Designing an antibody Fv against a ribosomal subunit interface protein

The target is a ribosomal subunit interface protein from Lewinellaceae, possibly a single domain of it. The site lies mainly on two helices and an adjoining loop, and is rich in charged side chains. Every structure and outcome here is a prediction, with no affinity experiment behind it.

Target sequence: MNVLIHAPWQVNEWFENLAKESIEKLETYYDRIERADIYLKNDESDPERGKTVEIRLAIPQNDLFAAAHSDEIEKALNEATHKIRRQLIKRKELLNKH

Starting Fv: VH: EVQLVESGGDLVKPGGSLKLSCAASRFTFSRYAMSWVRQTPDKRLEWVATITTSRGKAYYPDSVKGRFTISRDNAKNTLYLQMSSLRSEDTAMYYCARFYLISDNYWGQGTSVTVSS VL: DVVMTQTPLSLPVSLGDQASISCRSSQSLDDFDGDDLLHWYLQKPGQSPKVLMYKVSNRASGVSDRFSGSGSGTDFTLKISRVEAEDLGVYFCSQEDYWPVTFGAGTKLELK

Predicted starting complex, target first:
Amino acid sequence: MNVLIHAPWQVNEWFENLAKESIEKLETYYDRIERADIYLKNDESDPERGKTVEIRLAIPQNDLFAAAHSDEIEKALNEATHKIRRQLIKRKELLNKH
Amino acid sequence: EVQLVESGGDLVKPGGSLKLSCAASRFTFSRYAMSWVRQTPDKRLEWVATITTSRGKAYYPDSVKGRFTISRDNAKNTLYLQMSSLRSEDTAMYYCARFYLISDNYWGQGTSVTVSS
Amino acid sequence: DVVMTQTPLSLPVSLGDQASISCRSSQSLDDFDGDDLLHWYLQKPGQSPKVLMYKVSNRASGVSDRFSGSGSGTDFTLKISRVEAEDLGVYFCSQEDYWPVTFGAGTKLELK
Repeated sequence: MNVLIHAPWQVNEWFENLAKESIEKLETYYDRIERADIYLKNDESDPERGKTVEIRLAIPQNDLFAAAHSDEIEKALNEATHKIRRQLIKRKELLNKH
Repeated sequence: EVQLVESGGDLVKPGGSLKLSCAASRFTFSRYAMSWVRQTPDKRLEWVATITTSRGKAYYPDSVKGRFTISRDNAKNTLYLQMSSLRSEDTAMYYCARFYLISDNYWGQGTSVTVSS
Repeated sequence: DVVMTQTPLSLPVSLGDQASISCRSSQSLDDFDGDDLLHWYLQKPGQSPKVLMYKVSNRASGVSDRFSGSGSGTDFTLKISRVEAEDLGVYFCSQEDYWPVTFGAGTKLELK
């Protein structure tokens, strides 16, 4: 699986590795994730919700998408990952019925 | 139905090594992440390792990281756990499992590992 | 990791009793569609653990309707309306909402 991180700033290596590791763990649930795109945003005018993580998974049929907002980018990553993981589990369950 | 059969459990001395195997059948093994879970004598269940299908990425808790290595051979439908630097607290029944899919949780019968002088 | 706390750890019963086992998670298992990935396993003597209940309230195939599960968020309960000899063993809760999967310490259901 290709994991791409998109940010309007240079992401430090530690966070880049954390994000990639979090997304790669999704292969525990589904073996046919083709690509993951992680979009990071920072709105400094909103200290409580200005950190945004958006995740798009390219999988067979329709892509999956989730987003989360927080005061910390790591919290937003965890929340977005939780949401996309739930969608992925449900998609895999539907596909297993075939 | 899914079938998982573990083997390779033994009595070993502290500091020793052991390799467990799990023969998988009646499902497309290569399409599923696989795990090892152990049950200690007090009946507690502990996740020990998971390996994904893509790239064979492996994950471990701190209690075994650096000492245990999970691997798979998709051509042989076999999951492995290489254990080294064994300690008495590694004494447990080791189960091969396919869980992380709600409707398809399957456990083998287990293989017993005893670490004792 | 999410810590799963079961109570009681030992539950002595007489056949025909009602039984209730509690499982509490260290963080909420709620999601936006209401399905918590909280599962119950039963390990009968001499056997491996087997799924009893999944997603809180759904019984696995072949499980008696004497078993029911409930709860949300951090608090979950498994109930047995009338305990039979085949129900004896160790019950574990587990969660799959967060990586990695984690298990409660188990509740031993045993005769008085």

H: and L: mark the antibody's heavy and light chains, each numbered sequentially, and unprefixed residues belong to the target. Initially, the heavy loops reach Glu27, Thr28, Tyr29 and Asp31, while acidic light-chain loops face His82, Arg85 and Arg86. Each variant is built on, and compared with, the baseline, the best design so far.

1. Predicted binding after H:S54R + H:Y100F + H:S103P is stronger. In CDR-H2, H:Arg54 grazes Asp31, Ile33 and Glu34, an acidic patch where serine had no steady contact. In CDR-H3, H:Phe100 keeps the tyrosine's contacts with Thr28 and Tyr29, so the hydroxyl appears dispensable, and H:Pro103 gives up a marginal contact with Glu93. Elsewhere, L:Glu96 gains a hydrogen bond to Tyr29 and L:Phe32 reaches Glu79, while L:Asp33 loses its salt bridge to Lys90. The credit cannot be divided, and all three mutations enter the baseline.

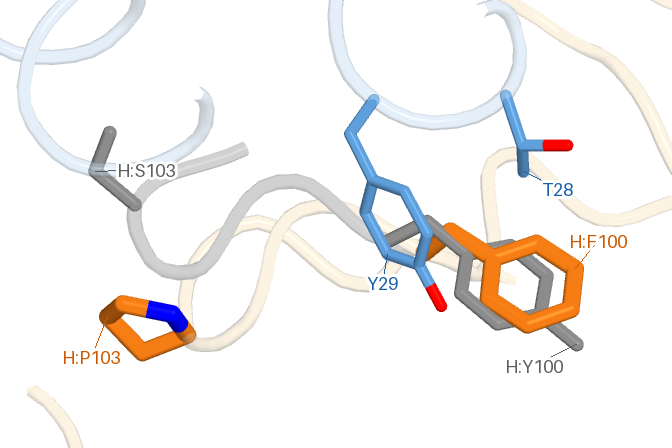
H:Y100F + H:S103P with Thr28 and Tyr29, showing old side chains in gray, new ones in orange and target residues in blue. In every panel, a dashed line is a polar contact in that particular model; the discussion ignores those that don't recur across predictions.

2. The computed outcome of H:R31N + H:Y32H is a loss of binding. In CDR-H1, H:Arg31 forms a salt bridge with Asp31 and a backbone hydrogen bond to Lys92, whereas the shorter, neutral asparagine only brushes them. H:His32 also loses the tyrosine's contact with Lys92. Either loss could matter, and the baseline stands.

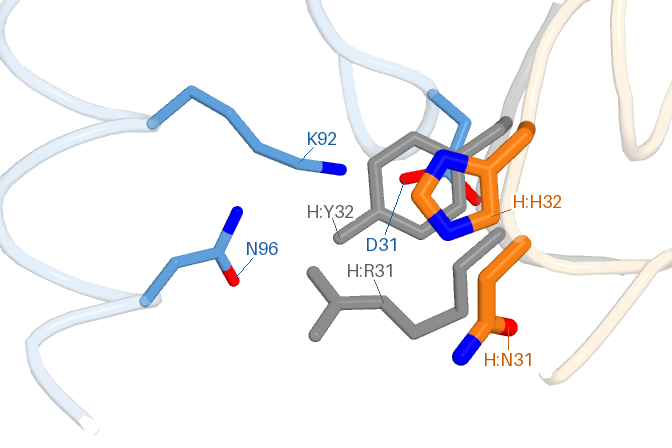
H:R31N + H:Y32H with Asp31, Lys92 and Asn96.

3. The model says H:T52Y + H:F100L greatly weakens the interface. It cannot place this variant reliably, so only the old contacts guide us. Tyrosine may be too bulky where H:Thr52 meets Glu27, and leucine lacks the flat ring that lies against Thr28 and Tyr29. Neither is kept.

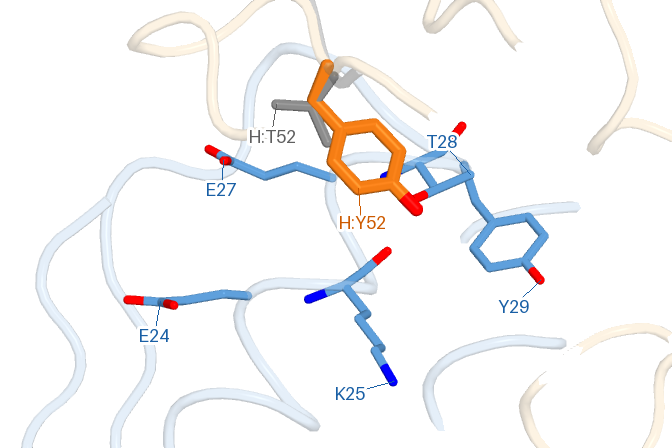
H:T52Y, laid onto the earlier design's pose, with Glu24, Lys25, Glu27, Thr28 and Tyr29.

4. Relative to the baseline, H:T52L + H:Y59L + H:L101V sharply weakens the predicted association, and no dependable complex emerges. Leucine puts a larger, nonpolar group beside Glu27 and cannot reproduce the side-chain hydrogen bond from H:Tyr59 to the Lys25 backbone. Valine shortens a residue touching Tyr29 and Lys92. The cause remains unresolved, and the variant is dropped.

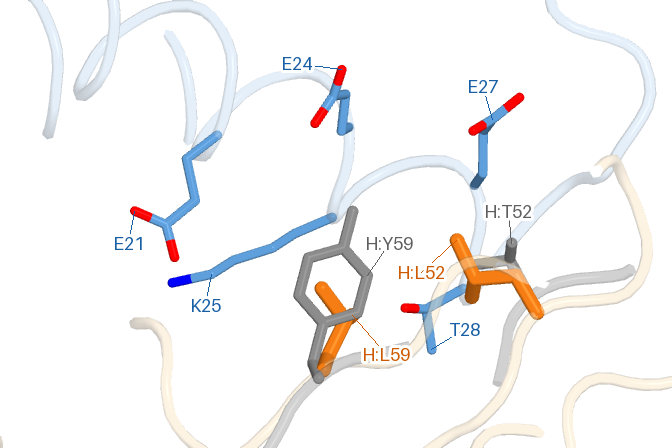
H:Y59L + H:T52L with Glu21, Glu24, Lys25, Glu27 and Thr28.

5. Modelled binding after H:F100P + L:L37A + L:D97A is much weaker. Proline touches Tyr29 but not Thr28, although neighboring residues move in. Both alanines give up Arg86: L:Leu37 had rested against it, and L:Asp97 in CDR-L3 had formed a salt bridge with it. The hydrogen bonds from L:Asp97 to Arg85 and from L:Glu96 to Tyr29 also go. Both helices lose partners, which plausibly explains the large drop, and the baseline stays.

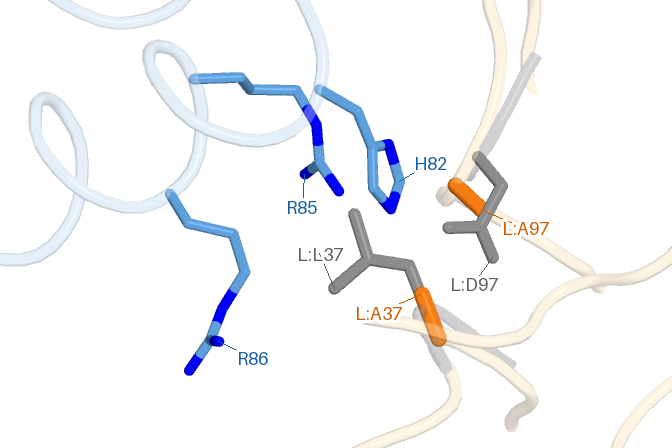
L:D97A + L:L37A with His82, Arg85 and Arg86.

6. The expected outcome of H:R31K + H:F100G + L:F32L is a large loss of binding, with the complex left uncertain. Lysine retains the charge facing Asp31, but glycine removes the ring beside Thr28 and Tyr29, and leucine replaces another against Glu79, His82 and Lys83. Losing both rings may cost too much contact surface. The variant is discarded.

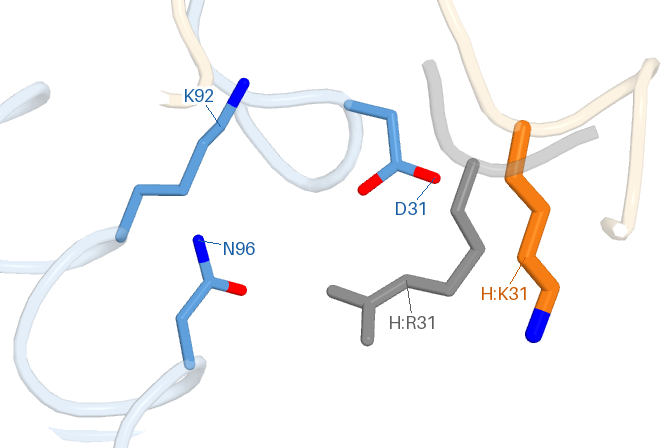
H:R31K with Asp31, Lys92 and Asn96.

7. The model says H:R31Y + H:R55F weakens the interface. H:Phe55 keeps the contact with Met1 and adds Glu27, but H:Tyr31 makes only glancing contact with Asp31 and Lys92. As in variant 2, the Asp31 salt bridge disappears, suggesting that bulk cannot replace charge here. The baseline is unchanged.

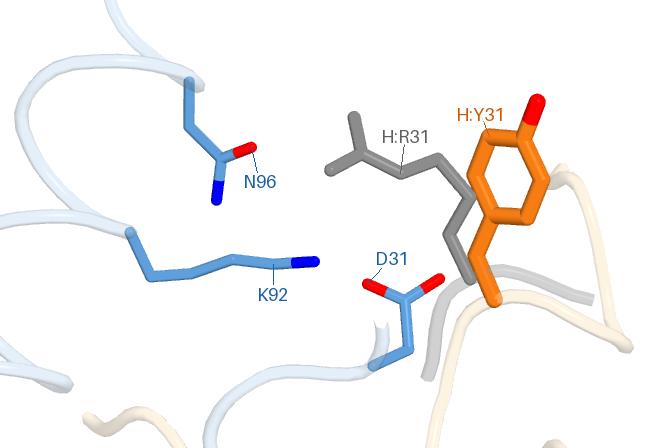
H:R31Y with Asp31, Lys92 and Asn96.

8. Against the baseline, H:R31S + H:A33K severely weakens the predicted association, leaving no trustworthy placement. Serine cannot form the salt bridge to Asp31. H:Ala33 sits directly against Thr28, where a long, charged lysine probably has little room. Both are set aside.

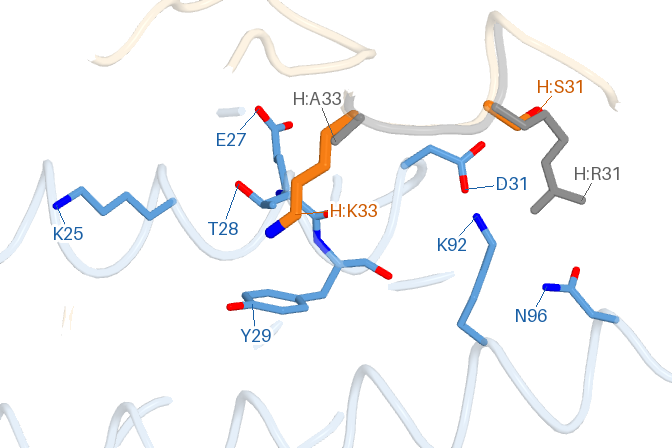
H:A33K + H:R31S, laid onto the earlier design's pose, with Lys25, Glu27, Thr28, Tyr29, Asp31, Lys92 and Asn96.

9. Predicted binding after H:L101I + L:E96L + L:D97G is far weaker, and the binding geometry is uncertain. The isoleucine swap is conservative, but the others remove acids that hydrogen-bond to Tyr29 and pair with Arg86, respectively. Together with variant 5, this suggests that the basic helix favors negative charge in CDR-L3. Nothing is carried forward.

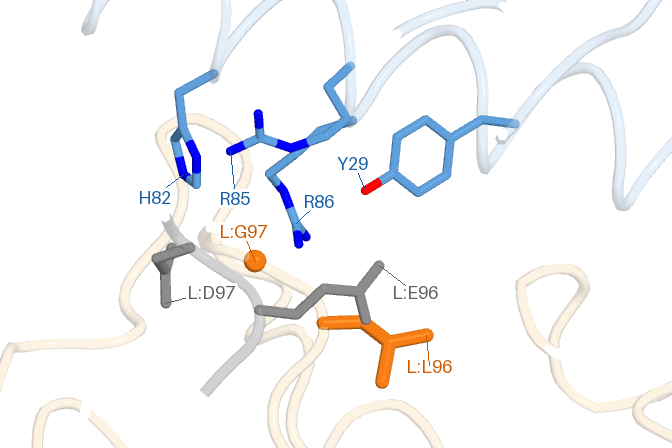
L:D97G + L:E96L with Tyr29, His82, Arg85 and Arg86.

10. The computed outcome of H:Y59H + L:D35G is no real change in binding. Histidine loses the hydrogen bond to the Lys25 backbone but lies against Glu24 and Lys25. Glycine loses a backbone hydrogen bond to Arg86, while H:Arg55 gains a bond to the Ile33 backbone. The lost bonds seem dispensable or compensated, and the baseline remains.

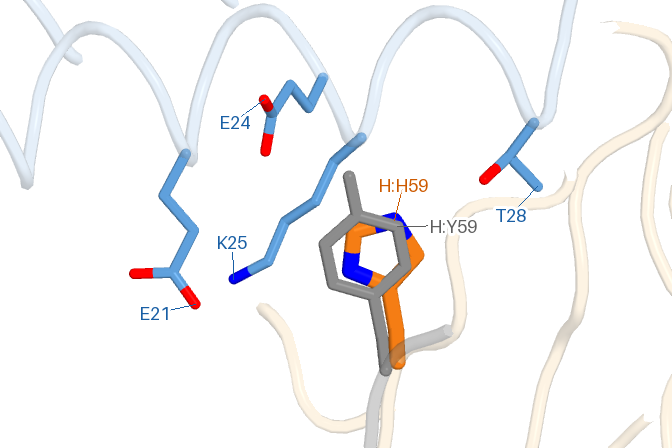
H:Y59H with Glu21, Glu24, Lys25 and Thr28.

11. The model says H:Y59K + L:D31K + L:D35E greatly weakens the interface, and it finds no reliable arrangement. One lysine replaces the ring beside Lys25, and the other reverses the charge of L:Asp31, a salt-bridge partner of Arg86. Repulsion between like charges is plausible at both places. The variant is dropped.

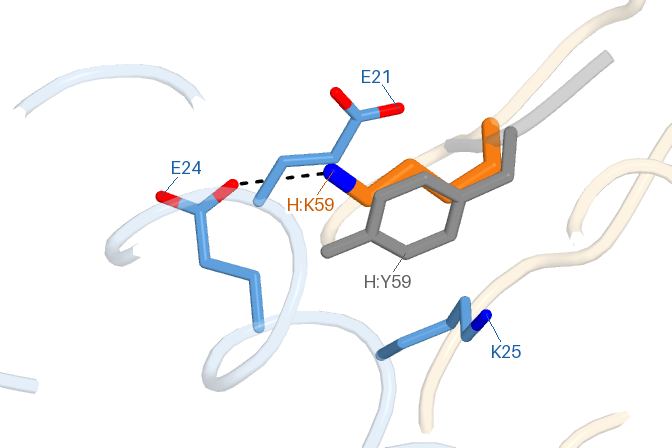
H:Y59K with Glu21, Glu24 and Lys25.

12. Relative to the baseline, H:L101A + L:D97E strengthens the predicted association. Alanine gives up the contacts with Tyr29 and Lys92. Glutamate, one methylene longer than aspartate, keeps the Arg86 salt bridge, adds one to Arg85, and lies against His82 while hydrogen-bonding to it. H:Arg55 also pairs with Glu24. The acid's longer reach is an attractive explanation, although it is not tested alone. Both mutations join the baseline.

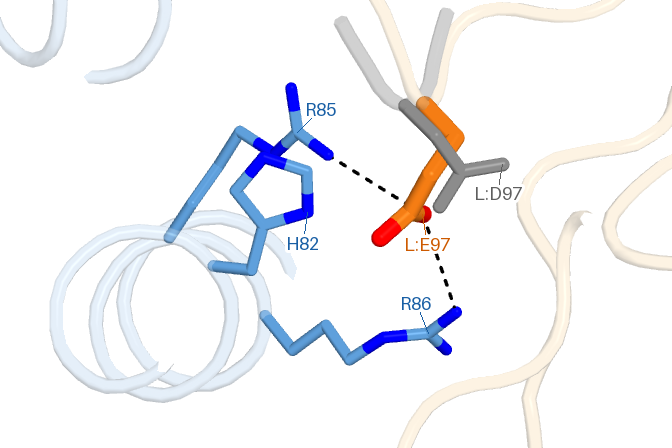
L:D97E with His82, Arg85 and Arg86.

13. Modelled binding after H:I102G + L:D35E is about the same. Glycine removes a faint contact with Glu93, and glutamate loses the backbone hydrogen bond to Arg86. H:Asp104 bonds to Asn96 and H:Ala101 meets Tyr29 and Ile89, but contacts with Glu24, Lys83 and Arg86 lapse elsewhere. Neither mutation is adopted here. This tolerance of L:D35E points toward the lysines as the trouble in variant 11.

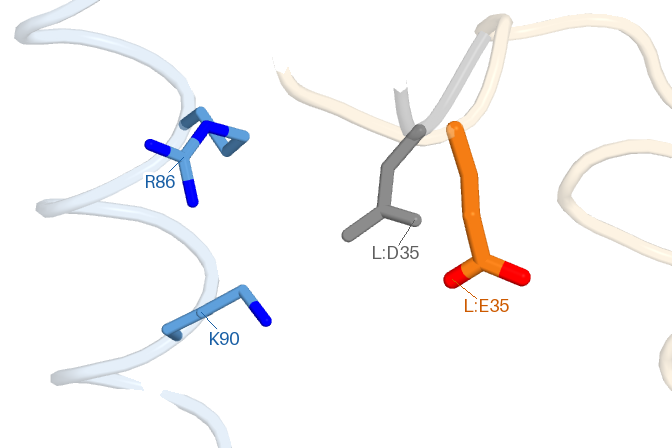
L:D35E with Arg86 and Lys90.

14. The expected outcome of H:T52Y + L:D33E is a large loss of binding, without a credible complex. L:Asp33 only skims Lys83 and Arg86, and glutamate preserves its charge. Suspicion therefore falls on crowding near Glu27, since variants 3 and 4 also enlarge H:Thr52. The baseline holds.

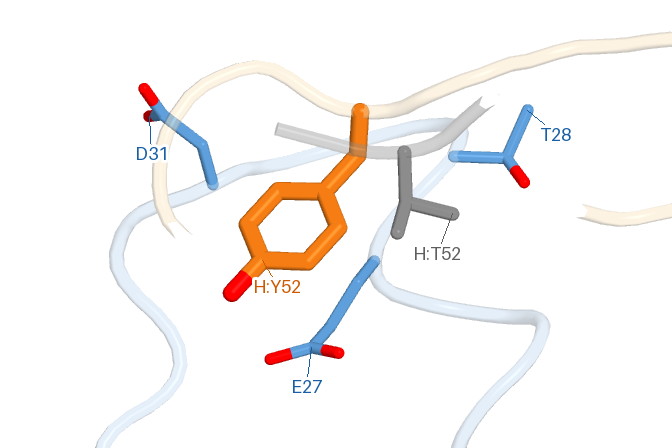
H:T52Y with Glu27, Thr28 and Asp31.

15. The model says H:T53G + H:I102G strengthens the interface. Neither glycine makes steady contact, so the threonine's contact with Asp31 and the isoleucine's faint one with Glu93 are lost. Elsewhere, H:Arg55 bonds to the Ile33 backbone, H:Asp104 bonds to Asn96 and L:Asp31 pairs with Arg85, while some contacts with Glu24, Lys83 and Arg86 fade. Glycine may let the loops settle differently. Comparison with variant 13 hints at H:T53G without isolating it, and both mutations are kept.

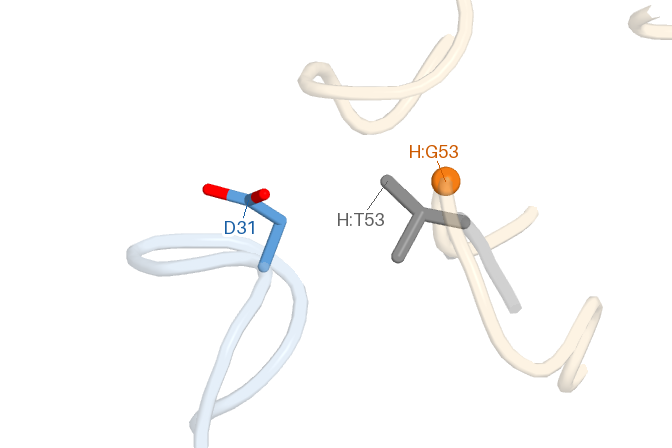
H:T53G with Asp31.

Variant 15 is the best design, carrying H:T53G + H:S54R + H:Y100F + H:L101A + H:I102G + H:S103P + L:D97E. Its predicted binding is far better than that of the starting Fv, although confidence in the modelled interface is only moderate.

Final Fv: VH: EVQLVESGGDLVKPGGSLKLSCAASRFTFSRYAMSWVRQTPDKRLEWVATITGRRGKAYYPDSVKGRFTISRDNAKNTLYLQMSSLRSEDTAMYYCARFFAGPDNYWGQGTSVTVSS VL: DVVMTQTPLSLPVSLGDQASISCRSSQSLDDFDGDDLLHWYLQKPGQSPKVLMYKVSNRASGVSDRFSGSGSGTDFTLKISRVEAEDLGVYFCSQEEYWPVTFGAGTKLELK

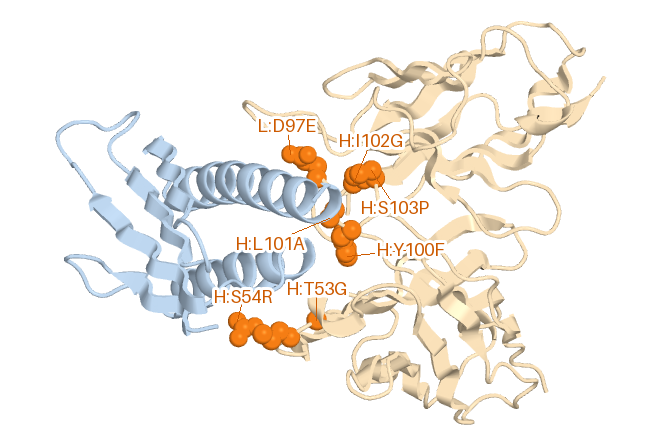
The final complex, with the target in pale blue, the binder in pale orange and side chains that differ from the start as orange spheres.

For this target, the predictions favor complementary charges around a close-fitting center. Arginines at H:31, H:54 and H:55 meet Asp31, Glu34 and Glu27, respectively. Acids at L:31 and L:97 engage His82 and the Arg85 and Arg86 patch, with glutamate favored at L:97, while L:Glu96 bonds to Tyr29. Aromatic rings suit H:100 against Tyr29, H:59 against Lys25 and L:32 against His82. Small residues suit H:33 and H:52 beside Thr28, and H:53, H:101 and H:102 can do without their original bulk.

The predictions argue against enlarging H:33 or H:52, removing the ring at H:100, neutralizing H:31 or the CDR-L3 acids, and placing lysine opposite Lys25 or Arg86. Because every variant combines mutations, each single-position preference remains an inference.